# Substitutions in a minibinder against a RelE/ParE family toxin

The target is a bacterial RelE/ParE family toxin of a type II toxin-antitoxin system.

Target sequence: MTWEVQLTPYAEAELLALPADMRSRFLHVAELLAEFGPQRIGMPHVRHLEGKLWEIRMTGRDGIARAIYFARAEQRLVVLHVFAKKTQKTPRRAIETAYCRMKED

Starting minibinder sequence: HPLTIEEKMEALLDEMKKNPEYKKWMLKNFVERIEEKTKDFDPSSEDFYERFDKAYKEVFQVMYDLMMEKVKQQ

Predicted structure:
């Protein structure tokens, strides 16, 4: 039961801009999701935001980053938006960006 | 000088790319160990994520050590 984790081109560019420790945390959680699926890999690795949107939490030495994703048909997880933030709360603007990108996917 | 946690994470990810069976073994053992280590954490507590992040790093260090030993025995 293997899932595929995909990034939109925007999200991929955003991921590459993160510090390496946050990027490594993302890659490890993505491997867990791909191996075990989103039903098995839940809190605290990932968190439900609203609707179809979920987020991966990546911590590093200098802060926190988030990756917003959703589940598509054929066992695919699509990462829509990756961003660094100073606080634990995901801003409304980031959620709106993810929705816009989800509509275009 | 000793490897940072970041360098160990990168090394472990590289070993996972090289060997699919080590990847499956590592991911399964990581999940089991992190669940056991955090089973009594309170998700509603204010320090939950701080405690989880610490546990995550500790388990990752253990998995790094076990992976390197596994590689030596091959």
């Amino acid at each position: 039961m293997t899932w595929e984790v995909q990034l939109t081109p925007y999200a991929e560019a955003e991921l590459l801009a993160l510090p390496a420790d946050m990027r490594s945390r993302f890659l490890h959680v993505a491997e867990l999701l791909a191996e075990f699926g989103p039903q098995r890999i839940g809190m605290p690795h990932v968190r439900h935001l609203e609707g179809k949107l979920w987020e991966i939490r990546m911590t590093g030495r200098d802060g926190i980053a988030r990756a917003i994703y959703f589940a598509r048909a054929e066992q695919r997880l699509v990462v829509l938006h990756v961003f660094a933030k100073k606080t634990q709360k995901t801003p409304r603007r980031a959620i709106e960006t993810a929705y816009c990108r989800m509509k275009e996917d | 000088h000793p490897l940072t946690i970041e360098e160990k994470m990168e090394a472990l990810l590289d070993e996972m790319k090289k060997n699919p069976e080590y990847k499956k073994w590592m991911l399964k053992n990581f999940v089991e160990r992190i669940e056991e280590k955090t089973k009594d954490f309170d998700p509603s507590s204010e320090d939950f994520y701080e405690r989880f992040d610490k546990a995550y790093k500790e388990v990752f260090q253990v998995m790094y050590d076990l992976m390197m030993e596994k590689v030596k025995q091959q």

All structures and outcomes described here come from computed predictions of the interface, not from measurements of binding.

## Side chains facing target Ser24 and His28

The first mutant has glutamate in place of Leu13, in helix 1 of the binder, and its predicted affinity is far below that of the starting design. Leu13 lies against target Ser24, Leu27 and His28, whereas the mutant cannot be placed on the target with confidence. A carboxylate is probably costly to bury beside the target's leucine. The starting design remains the parent, meaning the best design so far, from which the next mutant is made.

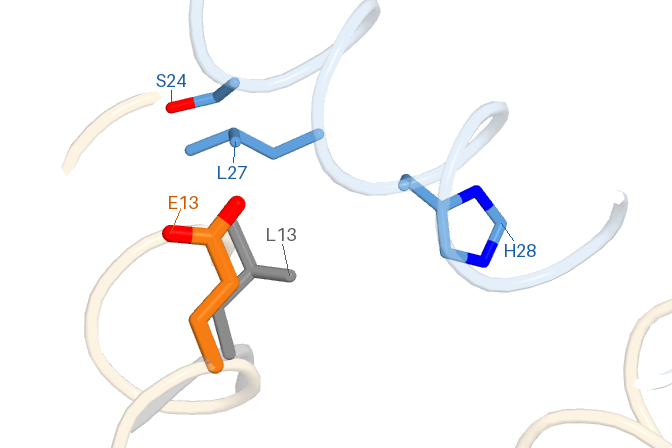
Glutamate (orange) in place of binder Leu13 (gray), overlaid on the parent's pose, with target Ser24, Leu27 and His28 in blue. Here and below, any dashes link polar atoms that lie close in one sampled model; the text follows the consensus of the predictions, so the two can differ.

The mutant with leucine in place of binder Met9 shows greatly reduced binding in the prediction. Met9, a turn earlier in helix 1, rests on target Ser24 and Arg25, and no reliable complex emerges with leucine. Both side chains are hydrophobic, so the difficulty may be shape, with leucine's bulky fork fitting poorly where the slender methionine lies.

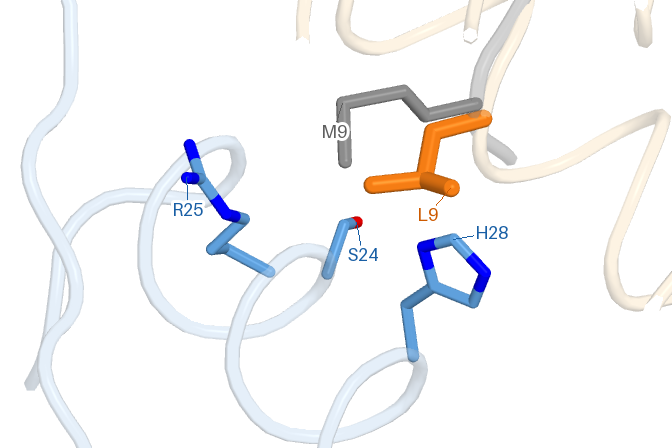
Leucine in place of binder Met9, with target Ser24, Arg25 and His28.

With aspartate in place of Phe60, in binder helix 3, the modelled complex is about as tight as the parent's. The ring's packing against target His28 gives way to a hydrogen bond with the same residue. Further hydrogen bonds link binder Glu10, Glu35 and Asp53 to target Ser24, His45 and Thr59, respectively. These may offset the lost packing, or the ring may contribute little. The substitution is not kept.

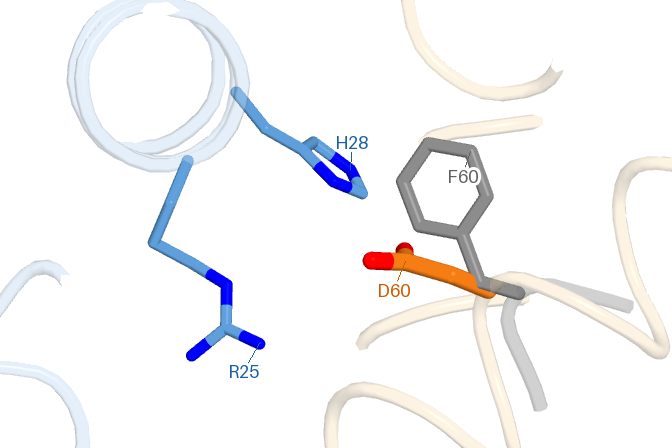
Aspartate in place of binder Phe60, with target Arg25 and His28.

## The target's arginines and the patch around Phe36

Once isoleucine stands in place of binder Asp53, affinity is expected to be much lower. From helix 3, Asp53 forms salt bridges with target Arg25 and Arg57 and touches target Thr59. The mutant has no dependable binding pose, plausibly because a hydrocarbon side chain leaves both arginines without their shared negative partner.

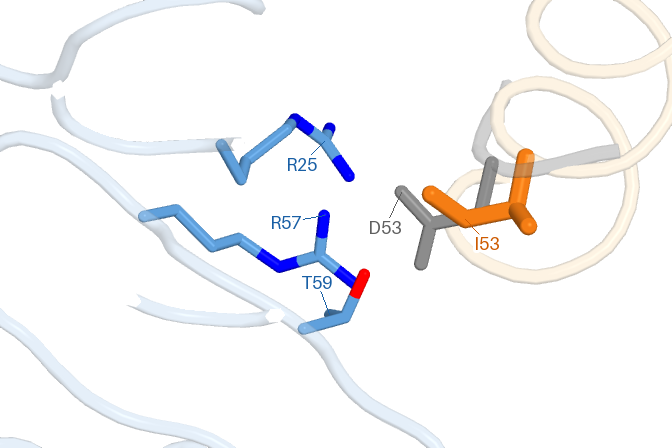
Isoleucine in place of binder Asp53, overlaid on the parent's pose, with target Arg25, Arg57 and Thr59.

The mutant carrying histidine in place of binder Leu27 shows a large loss of predicted binding. This helix 2 leucine nestles among target Glu31, Leu32, Glu35 and Phe36, and with histidine the arrangement of the complex becomes uncertain. A flat, polar imidazole is probably a poor match for the oily surface of the target's leucine and phenylalanine.

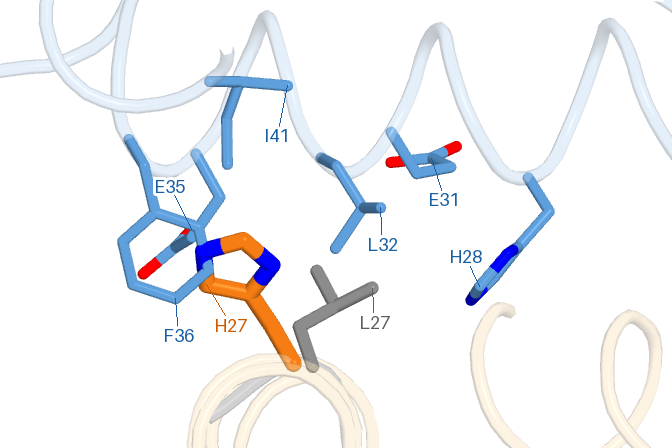
Histidine in place of binder Leu27, overlaid on the parent's pose, with target Glu31, Leu32, Glu35 and Phe36.

The complex bearing leucine in place of binder Val31 is predicted to be far tighter than the parent's. Valine, on helix 2, reaches only target Phe36, while leucine keeps that contact and adds target Arg40 and Ile41. The longer side chain appears to fill space that valine leaves open. This mutant becomes the parent.

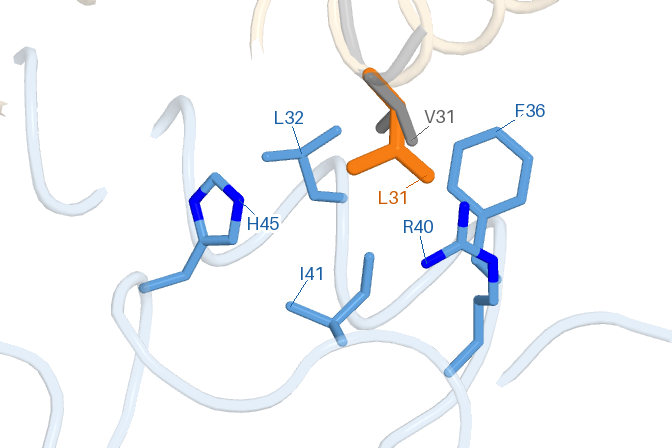
Leucine in place of binder Val31, with target Phe36, Arg40 and Ile41.

With asparagine in place of Tyr49, in binder helix 3, computed affinity falls steeply. In the current parent the tyrosine lies against target Arg57, and the mutant yields no trustworthy pose. Aromatic rings pair well with the flat, charged end of arginine, and a short amide probably offers too little surface to do the same.

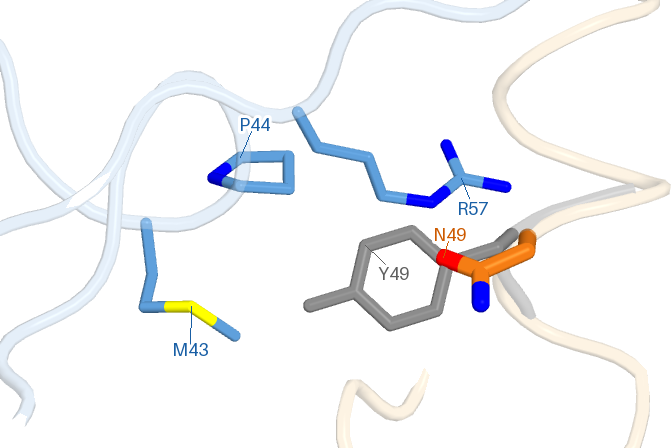
Asparagine in place of binder Tyr49, overlaid on the parent's pose, with target Met43, Pro44 and Arg57.

The mutant with aspartate in place of binder Glu35 shows reduced binding in the model. Glutamate extends from helix 2 to form a salt bridge with target Arg40, whereas aspartate only grazes target His45. Since the charge is unchanged, the loss most likely reflects reach, aspartate being one methylene shorter.

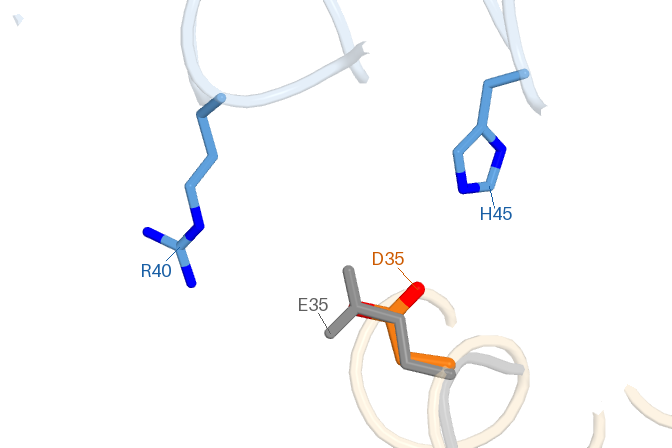
Aspartate in place of binder Glu35, with target Arg40 and His45.

When the binder has isoleucine in place of Tyr49, the predicted complex is much looser than the parent's. Isoleucine still meets target Arg57 and also touches target Gln88, so the contacts alone do not explain the loss. Taken with the asparagine mutant, the result suggests that the broad ring supplies something that neither a small polar nor an aliphatic side chain can.

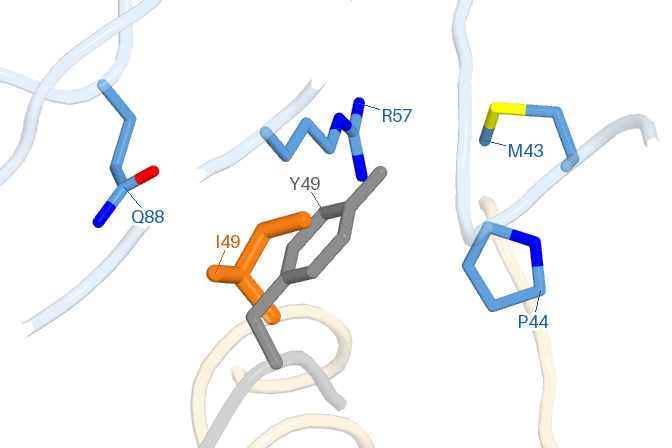
Isoleucine in place of binder Tyr49, with target Met43, Pro44, Arg57 and Gln88.

Once glutamine is in place of binder Tyr56, expected affinity is far lower. This helix 3 tyrosine leans on target Arg25 and His28 and forms a hydrogen bond with the histidine. The mutant's position on the target is unresolved. Glutamine can also form hydrogen bonds, but presumably lacks the length and rigid surface needed to do both jobs.

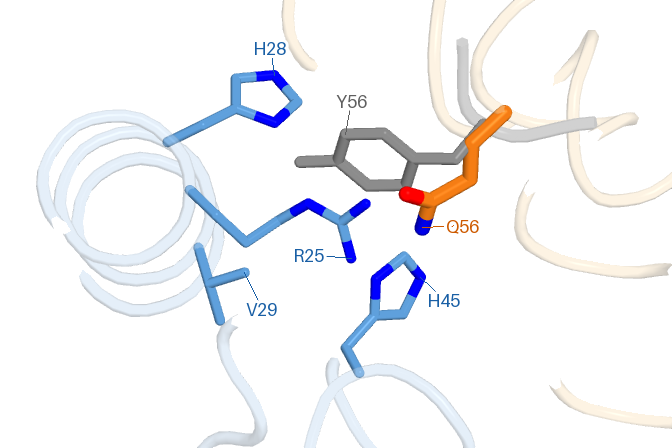
Glutamine in place of binder Tyr56, overlaid on the parent's pose, with target Arg25, His28, Val29 and His45.

The mutant with isoleucine in place of binder Leu31 shows weaker predicted binding. It retains target Phe36 and Ile41 but loses target Arg40. Isoleucine, like valine, branches next to the backbone, and neither touches the arginine, which suggests that leucine carries its bulk at a more useful distance. Leu31 stays.

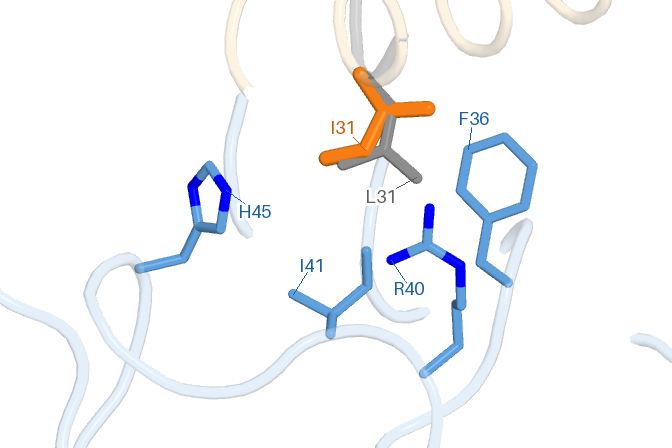
Isoleucine in place of binder Leu31, with target Phe36, Arg40, Ile41 and His45.

## The target's Ser24 helix and Pro44 loop

With phenylalanine in place of binder Glu10, the modelled complex is tighter than the parent's. The glutamate only brushes target Ala20 and Ser24, whereas the ring settles against target Ser24 and Leu27, probably covering more nonpolar surface. Other helix 1 contacts shift as well: binder Glu6 gains target Ala20 and binder Met9 gains target His28, while binder Leu13 leaves target Ser24 and His28 and binder Met16 leaves target Glu31. Phe10 is carried forward with Leu31.

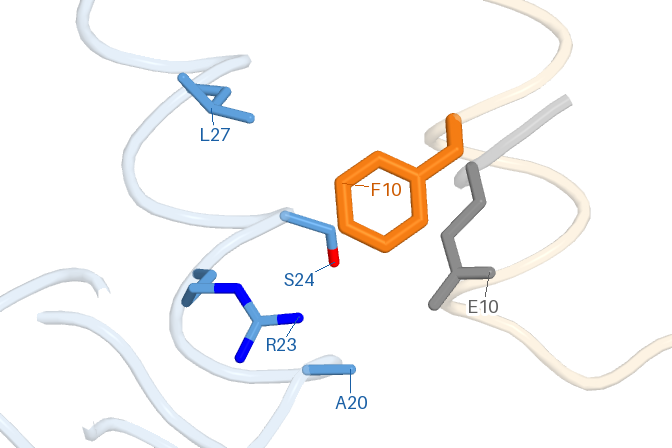
Phenylalanine in place of binder Glu10, with target Ala20, Arg23, Ser24 and Leu27.

With serine in place of Phe48, in binder helix 3, predicted affinity drops sharply. The phenylalanine rests on target Pro44, but serine makes no lasting contact, and the salt bridge from binder Asp53 to target Arg57 also disappears. New contacts, from binder Pro43 to target Met43 and from binder Tyr49 to target Arg66, do not compensate. The ring's fit against proline may help hold helix 3 in position.

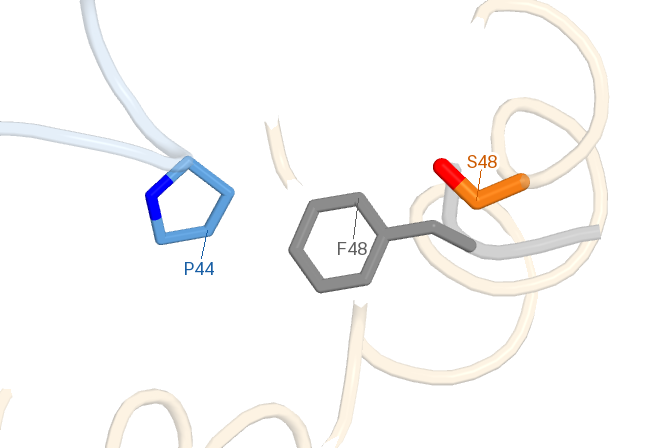
Serine in place of binder Phe48, with target Pro44.

The mutant bearing glutamate in place of binder Phe52 shows much poorer computed binding. Phe52, a turn further along helix 3, also presses on target Pro44, and the mutant finds no convincing placement. The likely cost is the exchange of a ring suited to proline's nonpolar face for a charge that prefers water.

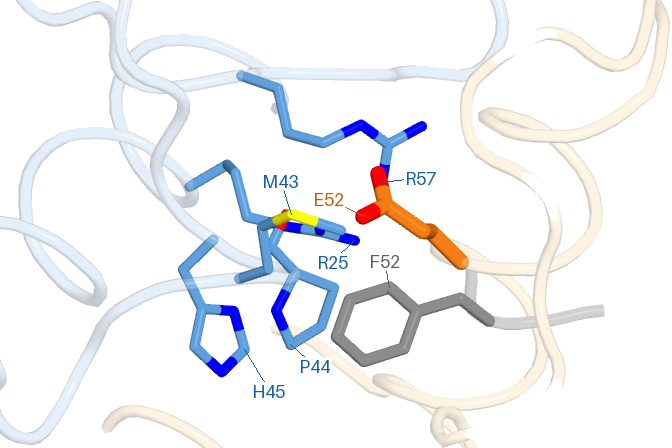
Glutamate in place of binder Phe52, with target Arg25, Met43, Pro44, His45 and Arg57.

The complex with phenylalanine in place of binder Tyr49 is predicted to be about as tight as the parent's. The ring still lies on target Arg57; elsewhere, binder Met16 regains target Glu31 and binder Met9 loses target His28. Set beside the asparagine and isoleucine mutants, this implies that the aromatic ring matters and the hydroxyl is dispensable. The parent keeps tyrosine.

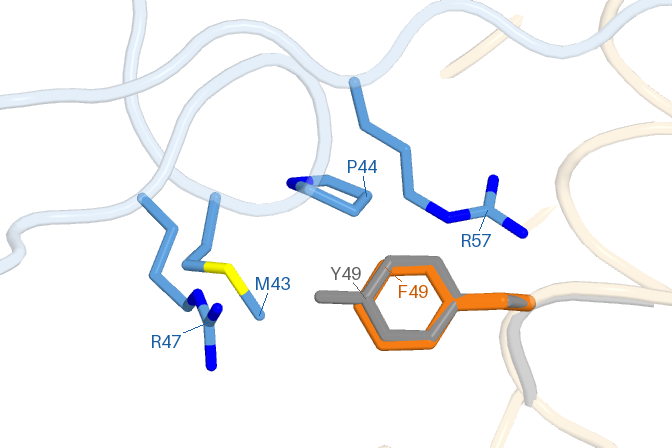
Phenylalanine in place of binder Tyr49, with target Met43, Pro44, Arg47 and Arg57.

## The surroundings of target His28

Once histidine is in place of binder Met9, expected affinity is essentially unchanged. In this parent methionine touches target Ser24 and His28, whereas histidine engages only the serine, through both packing and a hydrogen bond. Binder Met16 gains target Glu31, and binder Lys24 loses target Glu35. A flat, polar ring may fit where leucine does not, although the two mutants have different parents. Met9 is retained.

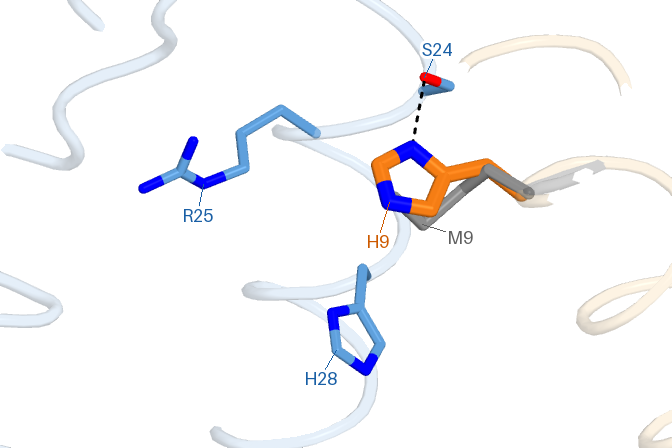
Histidine in place of binder Met9, with target Ser24, Arg25 and His28.

The mutant with tyrosine in place of Met26, in binder helix 2, shows improved binding in the prediction. Methionine has no consistent contact with the target, while tyrosine lies against target His28 and forms a hydrogen bond with it. Binder Lys24 also turns its contact with target Glu35 into a salt bridge, and binder Tyr56 reaches target His45, so part of the gain may be indirect. Tyr26 joins the parent.

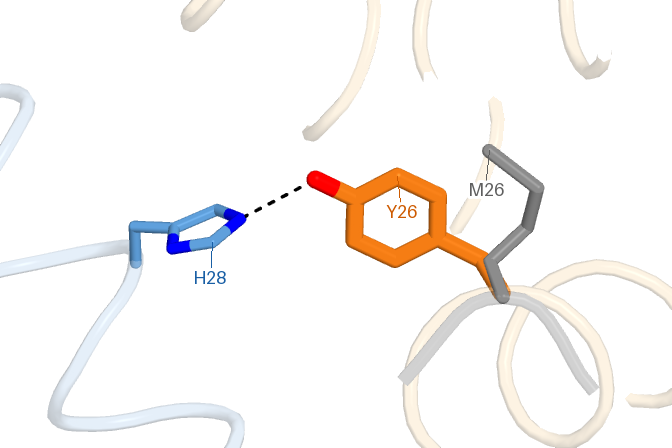
Tyrosine in place of binder Met26, with target His28.

With threonine in place of binder Tyr26, the modelled complex is far looser than the parent's. Threonine makes no steady contact with the target. The salt bridge of binder Lys24 and the contact of binder Tyr56 with target His45 are lost, and binder Met9 moves from target His28 to Arg25. A hydroxyl alone seems insufficient without a long aromatic side chain to carry it to the histidine. Tyr26 is kept.

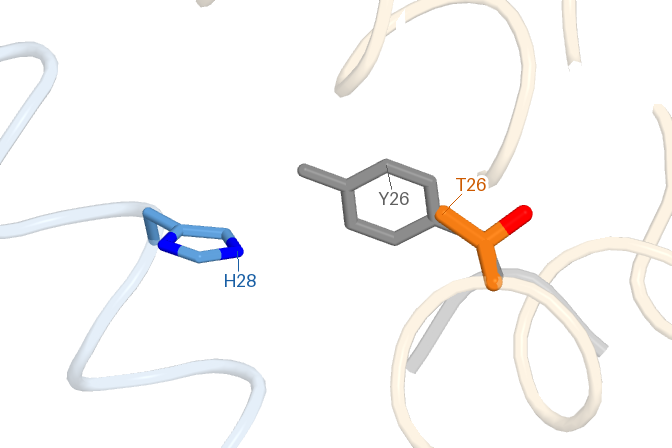
Threonine in place of binder Tyr26, with target His28.

## The interface as a whole

The best design of the series has phenylalanine in place of Glu10, tyrosine in place of Met26 and leucine in place of Val31. Its interface is modelled with confidence, and its predicted binding is far stronger than that of the starting design.

Final sequence: HPLTIEEKMFALLDEMKKNPEYKKWYLKNFLERIEEKTKDFDPSSEDFYERFDKAYKEVFQVMYDLMMEKVKQQ

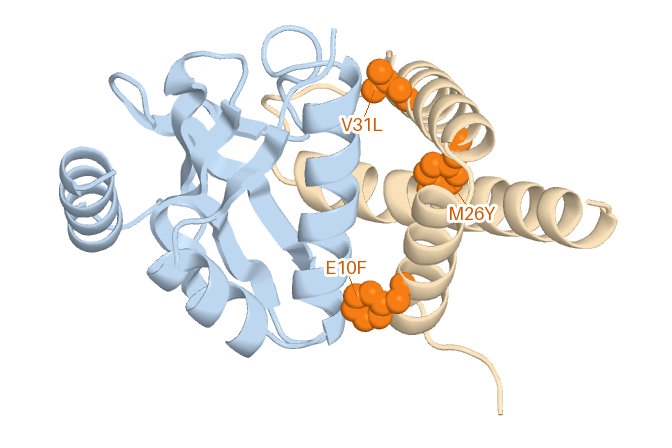
The final complex, with the target in pale blue, the binder in pale orange and the side chains that differ from the start as orange spheres.

The predictions favor a binder that covers the target's nonpolar patches with closely fitting side chains. On helix 2, leucines at positions 27 and 31 suit the surface formed by target Leu32, Phe36 and Ile41. On helix 1, binder Phe10 and Leu13 cover target Leu27. Aromatic rings are favored at binder positions 48 and 52, against target Pro44, and at position 49, where tyrosine or phenylalanine serves against target Arg57. Target His28 is best met by binder tyrosines at 26 and 56, each combining packing with a hydrogen bond.

Negative charge is favored where it reaches an arginine: binder Asp53 with target Arg25 and Arg57, and binder Glu35 with target Arg40. Binder position 60 tolerates aspartate, and position 9 accepts methionine or histidine, though leucine fares poorly. The predictions argue against charged or polar replacements at binder positions 13, 27, 48 and 52, against removing the rings at 26, 49 and 56, against valine or isoleucine at 31, and against shortening the acid at 35 or making position 53 nonpolar.